Biochemist: What surface does this nanobody cover on its target, an ABM domain-containing protein?

The target sequence is MISVIVTYQIKPEFVEQNKENIQAFLNDFEQLDASKFKYNVFVKEDGVSFVHYSQYSDEEMQNMLLNIKSFKAFQQMRDESGLNDSHRVEILQSIGSKGNLG

The starting nanobody is QWQLVESGGGLVQAGGSLRLSCTASGFSISIVAMGWYRQTAGNEREWVALITDDGITAYADSVKGRFTISRDNAKNTVYLQMNSLKPEDTAVYYCTARVETGPYRARKYWGQGTPVTVSS

Structure prediction before any mutation:
């Protein structure tokens, strides 16, 4: 089990493009085995700070997801047009979870 | 070592066209994303366009419909076709390469720049 949190801020003029890029790769994630990963994206109340929380059963699943073309395009555009100095990546150790949402 | 060399800049009248070239040495562009930035005096570099290793393109709003980025992997060269040029396109244009160094990390390489002046 691999758990990752990624946080970054986007320049205001690129926020809508960033959301479109995210929708594109979420759609393409439908080709992946949904039992082997979770991927959640949030924007904070300031409208410019993004949080990606993801979990993978193993490195193979993680690598498959990271190599999807639309995800690579998202990364490139975020790094070229967003606030690169704000980008942070943390690997997390899962302690536990409870509950299911419908 | 890895180098990017731009060419094709110059003086052109408004409404005209230029094609910029950027040739890479020391690495193959076929496996990296390439892009263009521009800079006017006293300002930060501004993103213009990018092209992924498999040909997906994106453009800054200020150049959409006028500029086209393309790649020729056999010549290890990326191009920026600039049409309908305006005086506000006057800048030094820089070629870039984005090289992944890890699952969540990349390094950007820059050329030396080629100046473009658009006269009214």
């Amino acid at each position: 089990m691999i758990s990752v949190i990624v946080t970054y801020q986007i320049k205001p003029e690129f926020v809508e493009q960033n959301k479109e890029n995210i929708q594109a790769f979420l759609n393409d994630f439908e080709q992946l085995d949904a039992s082997k990963f979770k991927y959640n994206v949030f924007v904070k109340e300031d409208g410019v700070s993004f949080v990606h929380y993801s979990q993978y059963s193993d490195e193979e699943m993680q690598n498959m997801l990271l190599n999807i073309k639309s995800f690579k395009a998202f990364q490139q555009m975020r790094d070229e047009s967003g606030l690169n100095d704000s980008h942070r990546v943390e690997i997390l150790q899962s302690i536990g979870s409870k509950g299911n949402l419908g | 070592q890895w180098q990017l060399v731009e060419s094709g800049g110059g003086l052109v009248q408004a409404g005209g066209s230029l094609r910029l070239s950027c040739t890479a040495s020391g690495f193959s562009i076929s496996i990296v994303a390439m892009g263009w930035y521009r800079q006017t005096a006293g300002n930060e570099r501004e993103w213009v366009a990018l092209i992924t290793d498999d040909g997906i393109t994106a453009y800054a709003d200020s150049v959409k419909g006028r500029f086209t980025i393309s790649r020729d992997n056999a010549k290890n060269t990326v191009y920026l076709q600039m049409n309908s040029l305006k005086p506000e396109d006057t800048a030094v244009y820089y070629c870039t390469a984005r090289v992944e160094t890890g699952p969540y990390r990349a390094r950007k390489y820059w050329g030396q720049g080629t100046p473009v002046t658009v006269s009214s």

Structural biologist: It covers a mostly helical stretch of the target, from Gln62 to around Glu80, and reaches the strand residues Val4, Val6 and Val89. Numbering runs sequentially along each chain, not by an antibody scheme. All the structures and binding outcomes we discuss are computed predictions, not measurements.

Biochemist: What does Arg98Ser, in CDR3, do?

Structural biologist: Predicted affinity stays about level. Arginine packs against target Gln76 and forms a salt bridge with Asp79, whereas serine contacts and hydrogen-bonds to target Glu80. The binder gains contacts elsewhere, but its Glu100 loses a salt bridge to target Lys72. Gains and losses may cancel, and the starting design remains the running best.

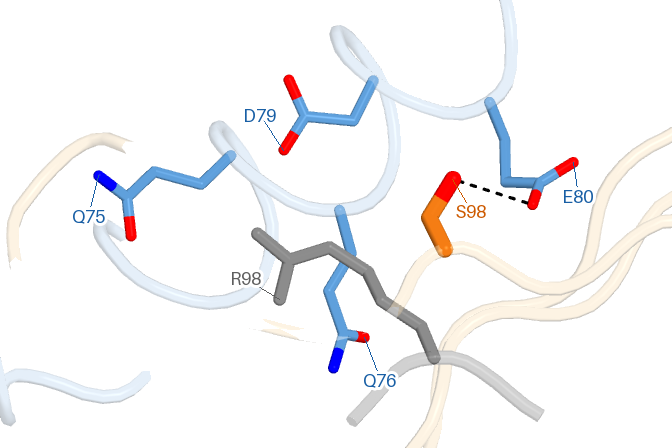
Arg98Ser beside target Gln75, Gln76, Asp79 and Glu80, with the old side chain gray, the new one orange and target residues blue. Only one of the repeated predictions is pictured each time, with dashes for its possible hydrogen bonds; the text follows the consensus of the predictions, so the two can differ.

Biochemist: And Asp53Ser, in CDR2?

Structural biologist: The modelled interaction gets stronger. Aspartate has no consistent partner, while serine hydrogen-bonds to target Gln76 through both backbone and side chain. Binder Thr52 also gains packing against target Met77, and binder Arg98 a backbone hydrogen bond to target Glu80. A small, neutral hydroxyl group seems to suit the glutamine's amide. This becomes the running best.

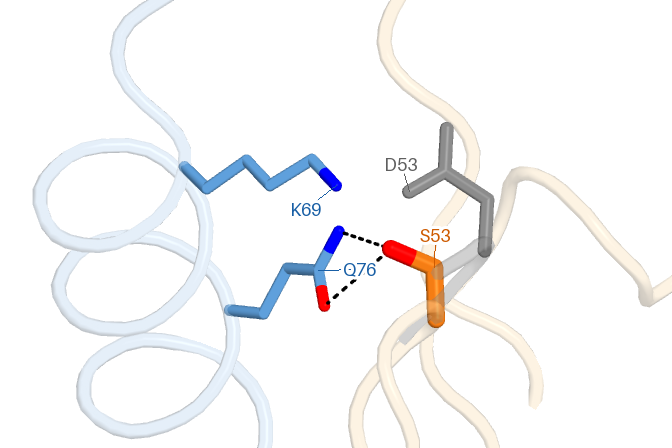
Asp53Ser with target Lys69 and Gln76.

Biochemist: How does Thr96Ser/Pro103Ser/Tyr104Asn, all in CDR3, fare?

Structural biologist: Predicted affinity falls sharply, and the design is dropped. In the running best, Thr96 hydrogen-bonds to target Glu80, and the Pro103 backbone to target Gln75. Binder Tyr104 lies against target Val4, Val6, Leu66 and Val89 and hydrogen-bonds to Gln62. The variant cannot be placed reliably. Stripping a ring from that hydrophobic patch is a plausible cause, but this design isolates none of its substitutions.

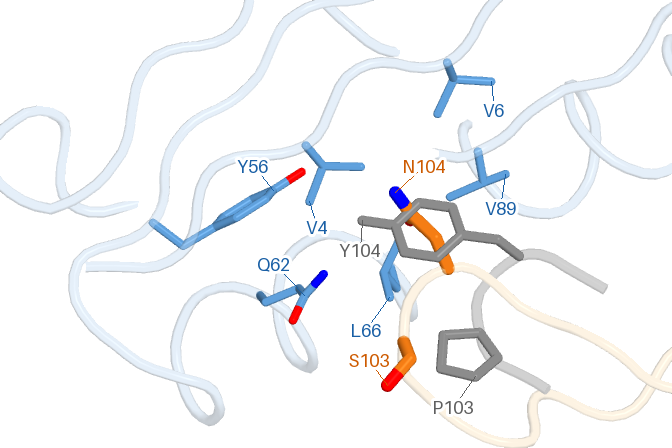
Tyr104Asn and Pro103Ser with target Val4, Val6, Tyr56, Gln62, Leu66 and Val89.

Biochemist: What about reversing a CDR3 charge with Lys108Asp?

Structural biologist: The modelled interaction gets much weaker, with no dependable bound arrangement. Lysine donates a hydrogen bond to the backbone of target Asp79. Aspartate cannot, and it would probably be repelled by the target's acidic Asp79 and Glu80. Lysine stays.

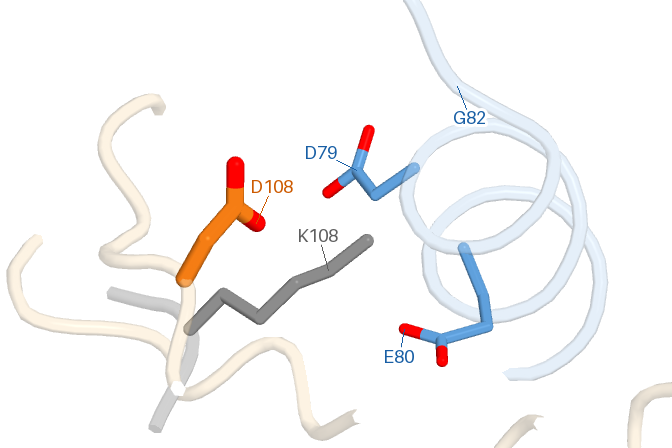
Lys108Asp with target Asp79, Glu80 and Gly82.

Biochemist: Back in CDR2, what comes of Ser53Leu?

Structural biologist: Predicted affinity falls. Leucine only grazes target Gln76, where serine makes hydrogen bonds, and binder Thr52 loses its packing against target Met77. Hydrophobic bulk appears a poor replacement for those polar contacts, so serine is kept.

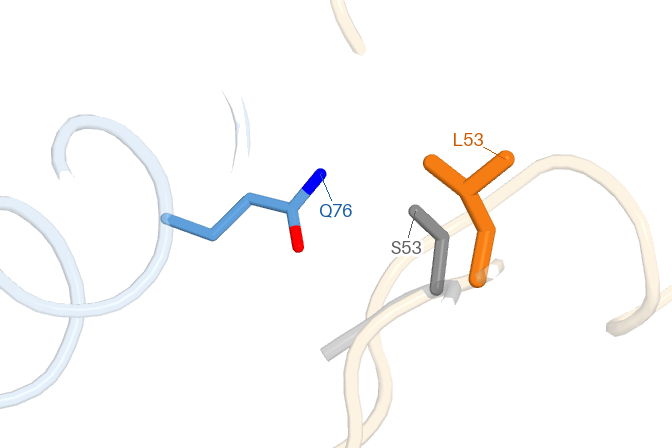
Ser53Leu with target Gln76.

Biochemist: And Gly35Arg, in CDR1?

Structural biologist: It brings a large fall in predicted affinity and is discarded. Glycine lies just within reach of target Glu80, so arginine might look like a salt-bridge partner, yet the variant has no trustworthy placement. My inference is that there is too little room for a long side chain.

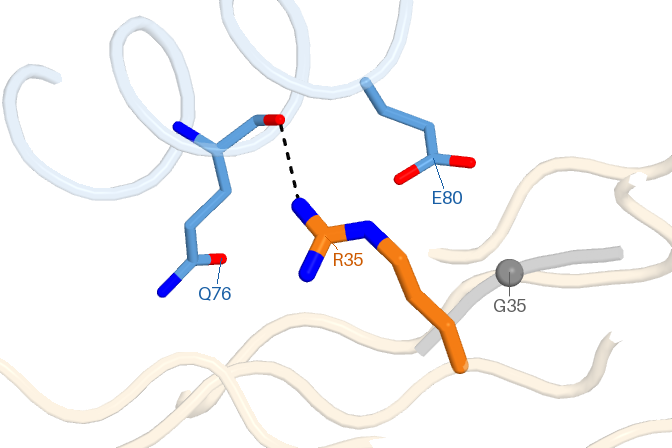
Gly35Arg with target Gln76 and Glu80.

Biochemist: What happens with Asp54Pro, in CDR2?

Structural biologist: The modelled interaction is essentially unchanged. Aspartate merely brushes target Lys69 in the running best, while proline rests against both Lys69 and Ala73. Around target Glu80, binder Lys108 gains a salt bridge, Tyr37 moves its hydrogen bond from backbone to side chain, and Thr96 loses its own. It looks like an even exchange, and it is not carried forward.

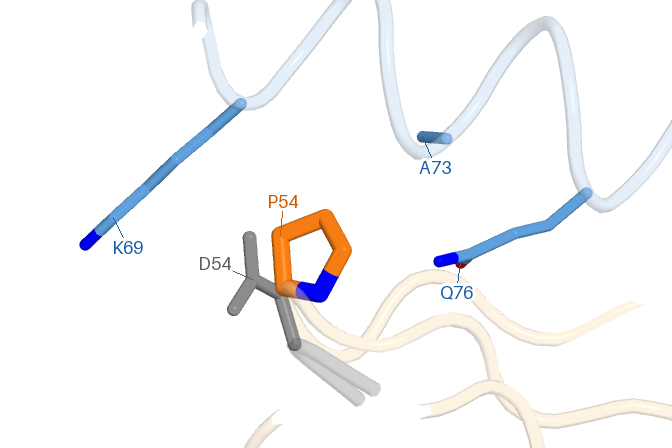
Asp54Pro with target Lys69, Ala73 and Gln76.

Biochemist: How about Ala33Val/Gly35Ser/Leu50Trp, across CDR1 and CDR2?

Structural biologist: Predicted affinity falls steeply, so the running best stands. Before the change, Ala33 sits against target Gln76, Gly35 skims target Glu80, and Leu50 contacts target Met77 and Glu80. Afterwards, no convincing complex emerges. Each substitution adds volume against the same helix, which suggests crowding, though I cannot say which matters most.

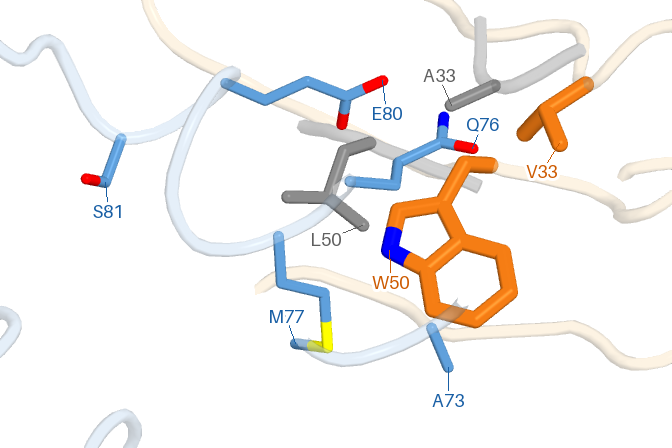
Leu50Trp and Ala33Val with target Ala73, Gln76, Met77, Glu80 and Ser81.

Biochemist: And Leu50Phe/Glu100Arg/Tyr104Phe, in CDR2 and CDR3?

Structural biologist: That design has a far weaker modelled interaction and is set aside. Its position on the target is uncertain, so I can only reason from the old contacts. Leu50Phe adds bulk against target Met77 and Glu80, Glu100Arg turns the salt-bridge partner of target Lys72 into a like charge, and Tyr104Phe removes the hydroxyl available to target Gln62. Any of these could contribute.

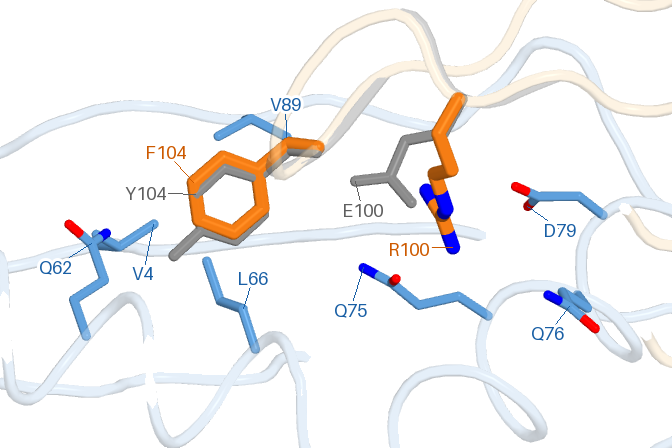
Tyr104Phe and Glu100Arg, laid onto the earlier design's pose, with target Val4, Gln62, Leu66, Gln75, Gln76, Asp79 and Val89.

Biochemist: What does Ser53Tyr do in CDR2?

Structural biologist: The modelled interaction gets weaker. Tyrosine leans on target Lys72 and gives up serine's hydrogen bonds to Gln76. The binder's framework residues Tyr37 and Trp47 rearrange their contacts around target Glu80, and binder Thr52 again loses target Met77. As with leucine, a larger residue seems unable to reproduce serine's fit, even with a hydroxyl. Serine remains.

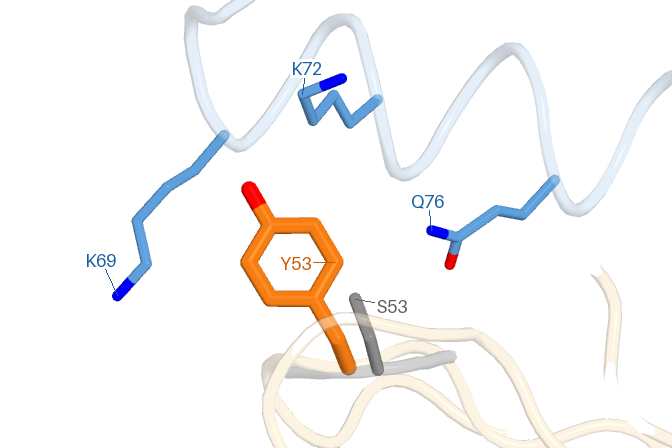
Ser53Tyr with target Lys69, Lys72 and Gln76.

Biochemist: What follows from Asp54Val/Tyr104Val/Lys108His, in CDR2 and CDR3?

Structural biologist: Predicted affinity falls a long way, and none of them is kept. No reliable complex is available to inspect. Binder Asp54 has only a marginal contact with target Lys69 to lose, so I would sooner suspect removing Tyr104 from the target's hydrophobic patch, or Lys108 from the backbone of target Asp79. Their effects cannot be separated here.

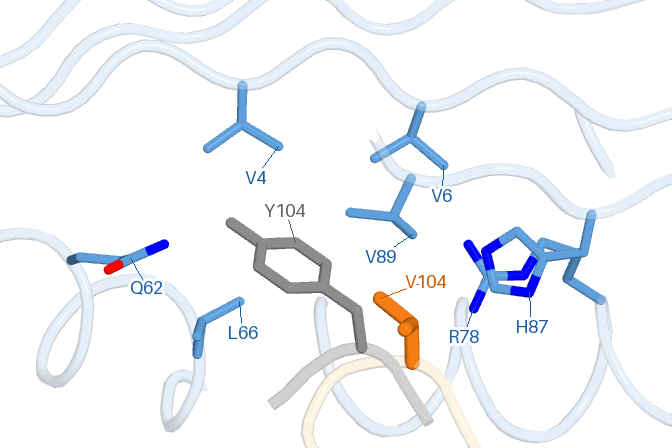
Tyr104Val with target Val4, Val6, Gln62, Leu66, Arg78, His87 and Val89.

Biochemist: And Tyr104Val by itself?

Structural biologist: Alone, it makes the modelled interaction much weaker. Valine still touches target Leu66 and Val89, but loses the packing against Val4 and Val6 and the hydrogen bond to Gln62. Binder Pro103 and Thr52 lose contacts too, and binder Arg98 ends up near the like-charged target Arg78. New contacts between binder Arg105 and target Val89 do not compensate. Hydrophobicity is apparently not enough without tyrosine's reach or hydroxyl, and tyrosine stays.

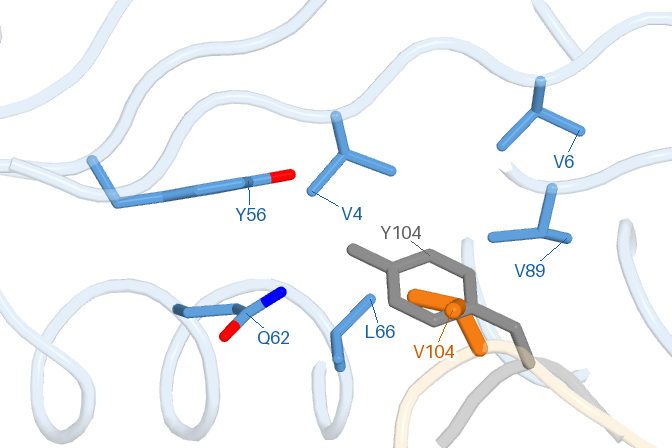
Tyr104Val with target Val4, Val6, Tyr56, Gln62, Leu66 and Val89.

Biochemist: How does Gly35Arg/Thr52Asn/Ala58Val, in CDR1 and CDR2, compare?

Structural biologist: Predicted affinity falls heavily, and the design, which finds no clear seat on the target, is dropped. In the running best, Thr52 nestles against target Ala73, Gln76 and Met77, while binder Gly35 and Ala58 lightly touch target Glu80 and Met77, respectively. Gly35Arg causes a large fall alone and may suffice here, so we learn little about the other substitutions.

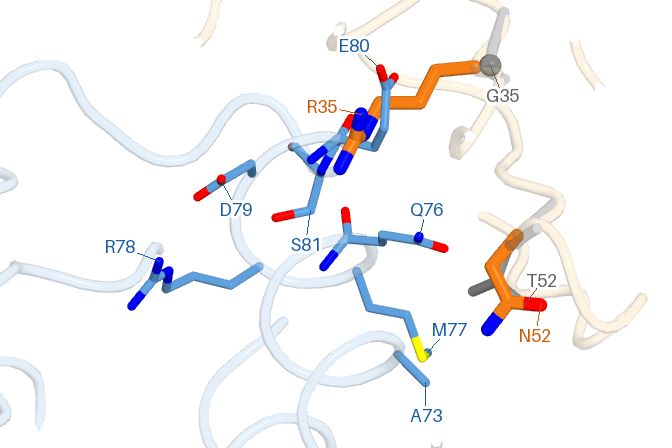
Thr52Asn and Gly35Arg, laid onto the earlier design's pose, with target Ala73 and Gln76 through Ser81.

Biochemist: What about Ile31Thr, in CDR1?

Structural biologist: Predicted affinity rises, making this the running best, with Ser53 retained. Threonine is smaller and more polar than isoleucine, but both make only glancing contact with target Gln76. The contacts do not explain the gain.

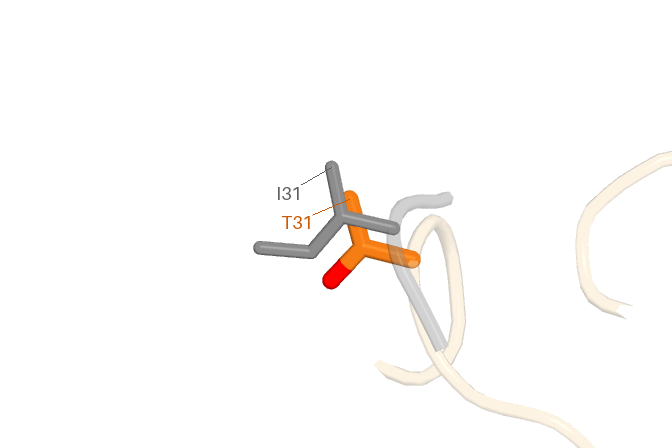
Ile31Thr, with no target residue close enough to be drawn.

Biochemist: And Val32Asn/Pro103Met/Arg105Tyr, in CDR1 and CDR3?

Structural biologist: The modelled interaction gets stronger, and all three enter the running best. Binder Met103 keeps proline's backbone hydrogen bond to target Gln75 and adds packing against Gln62 and Leu66. Binder Tyr105 lies against target Val89, where arginine has no lasting contact. Binder position 32 has no steady partner either way. Fuller coverage of the hydrophobic patch is a reasonable explanation, but no single substitution can take the credit.

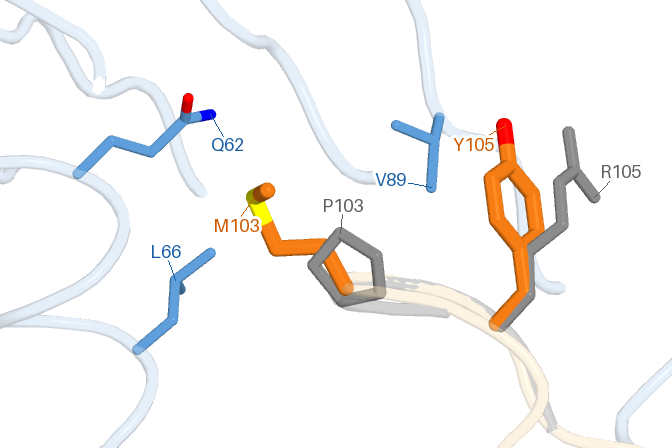
Pro103Met and Arg105Tyr with target Gln62, Leu66 and Val89.

Biochemist: What does Thr96Asn do in CDR3?

Structural biologist: Predicted affinity holds roughly steady. Both residues hydrogen-bond to target Glu80, so either small donor seems adequate. The running best keeps threonine.

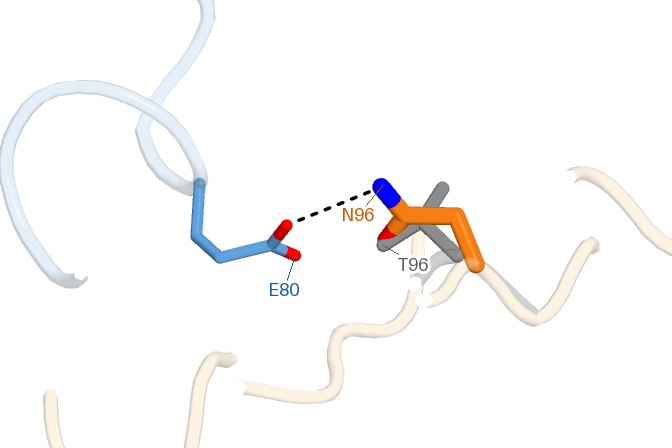
Thr96Asn with target Glu80.

Biochemist: And Glu100Tyr, in the same loop?

Structural biologist: The modelled interaction gets far weaker. Glutamate's salt bridge to target Lys72 disappears. Tyrosine instead packs against target Gln75 and hydrogen-bonds to its backbone and to Asp79. Other contacts appear, including a salt bridge from binder Arg98 to target Glu80, but binder Tyr37 loses its hydrogen bonds to the target backbone at Glu80 and Gly82, and binder Thr96 loses its bond to Glu80. The original charge pair and polar network seem worth more than their replacements, and glutamate is kept.

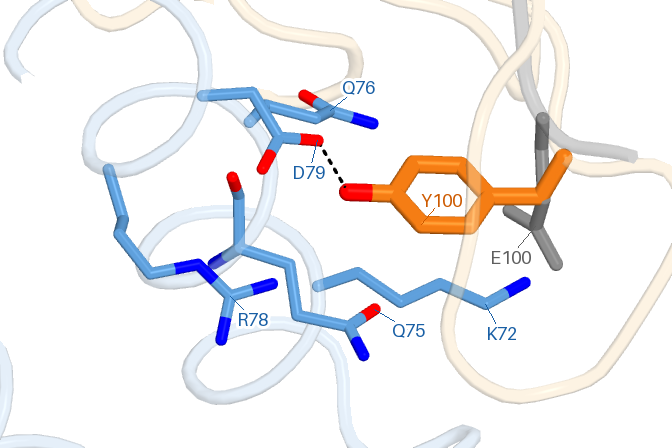
Glu100Tyr with target Lys72, Gln75, Gln76, Arg78 and Asp79.

Biochemist: Which design is best overall?

Structural biologist: The one carrying Ile31Thr/Val32Asn/Asp53Ser/Pro103Met/Arg105Tyr. Its predicted affinity is far above that of the start, and its interface is modelled with confidence.

Its sequence is QWQLVESGGGLVQAGGSLRLSCTASGFSISTNAMGWYRQTAGNEREWVALITSDGITAYADSVKGRFTISRDNAKNTVYLQMNSLKPEDTAVYYCTARVETGMYYARKYWGQGTPVTVSS

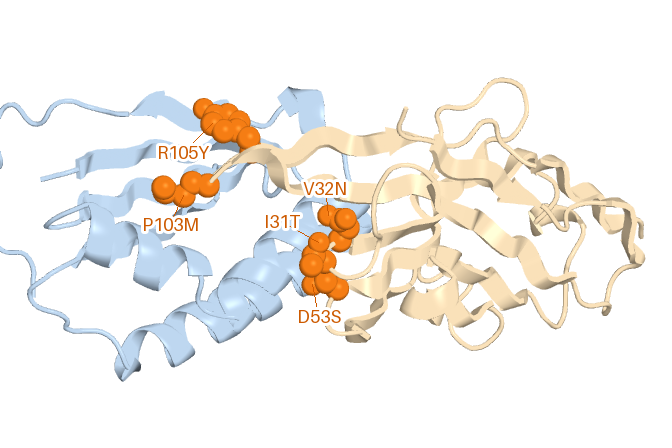
The whole final complex, with the target pale blue, the binder pale orange and the side chains that differ from the start as orange spheres.

Biochemist: So what does this target want from a binder?

Structural biologist: The predictions favor covering the target's hydrophobic patch of Val4, Val6, Leu66 and Val89 with a large side chain. Tyrosine at binder position 104 spans it and also bonds to target Gln62. Binder Met103 and Tyr105 extend that packing, although their support comes from a combined change.

Along the helical face, they favor matched polar partners: serine at binder position 53 for target Gln76, glutamate at 100 for target Lys72, lysine at 108 beside target Asp79, and threonine or asparagine at 96 for target Glu80. Binder position 98 accepts arginine or serine, and threonine is preferred to isoleucine at 31 for unclear reasons. The binder's framework Tyr37 and Trp47 also make contacts, but no substitution tests them.

The predictions argue against shrinking binder Tyr104, enlarging Ser53, placing an acid at 108, trading Glu100 for tyrosine or putting arginine at 35. They also disfavor adding bulk at binder positions 33, 35 and 50 together, where the fit against the helix appears tight.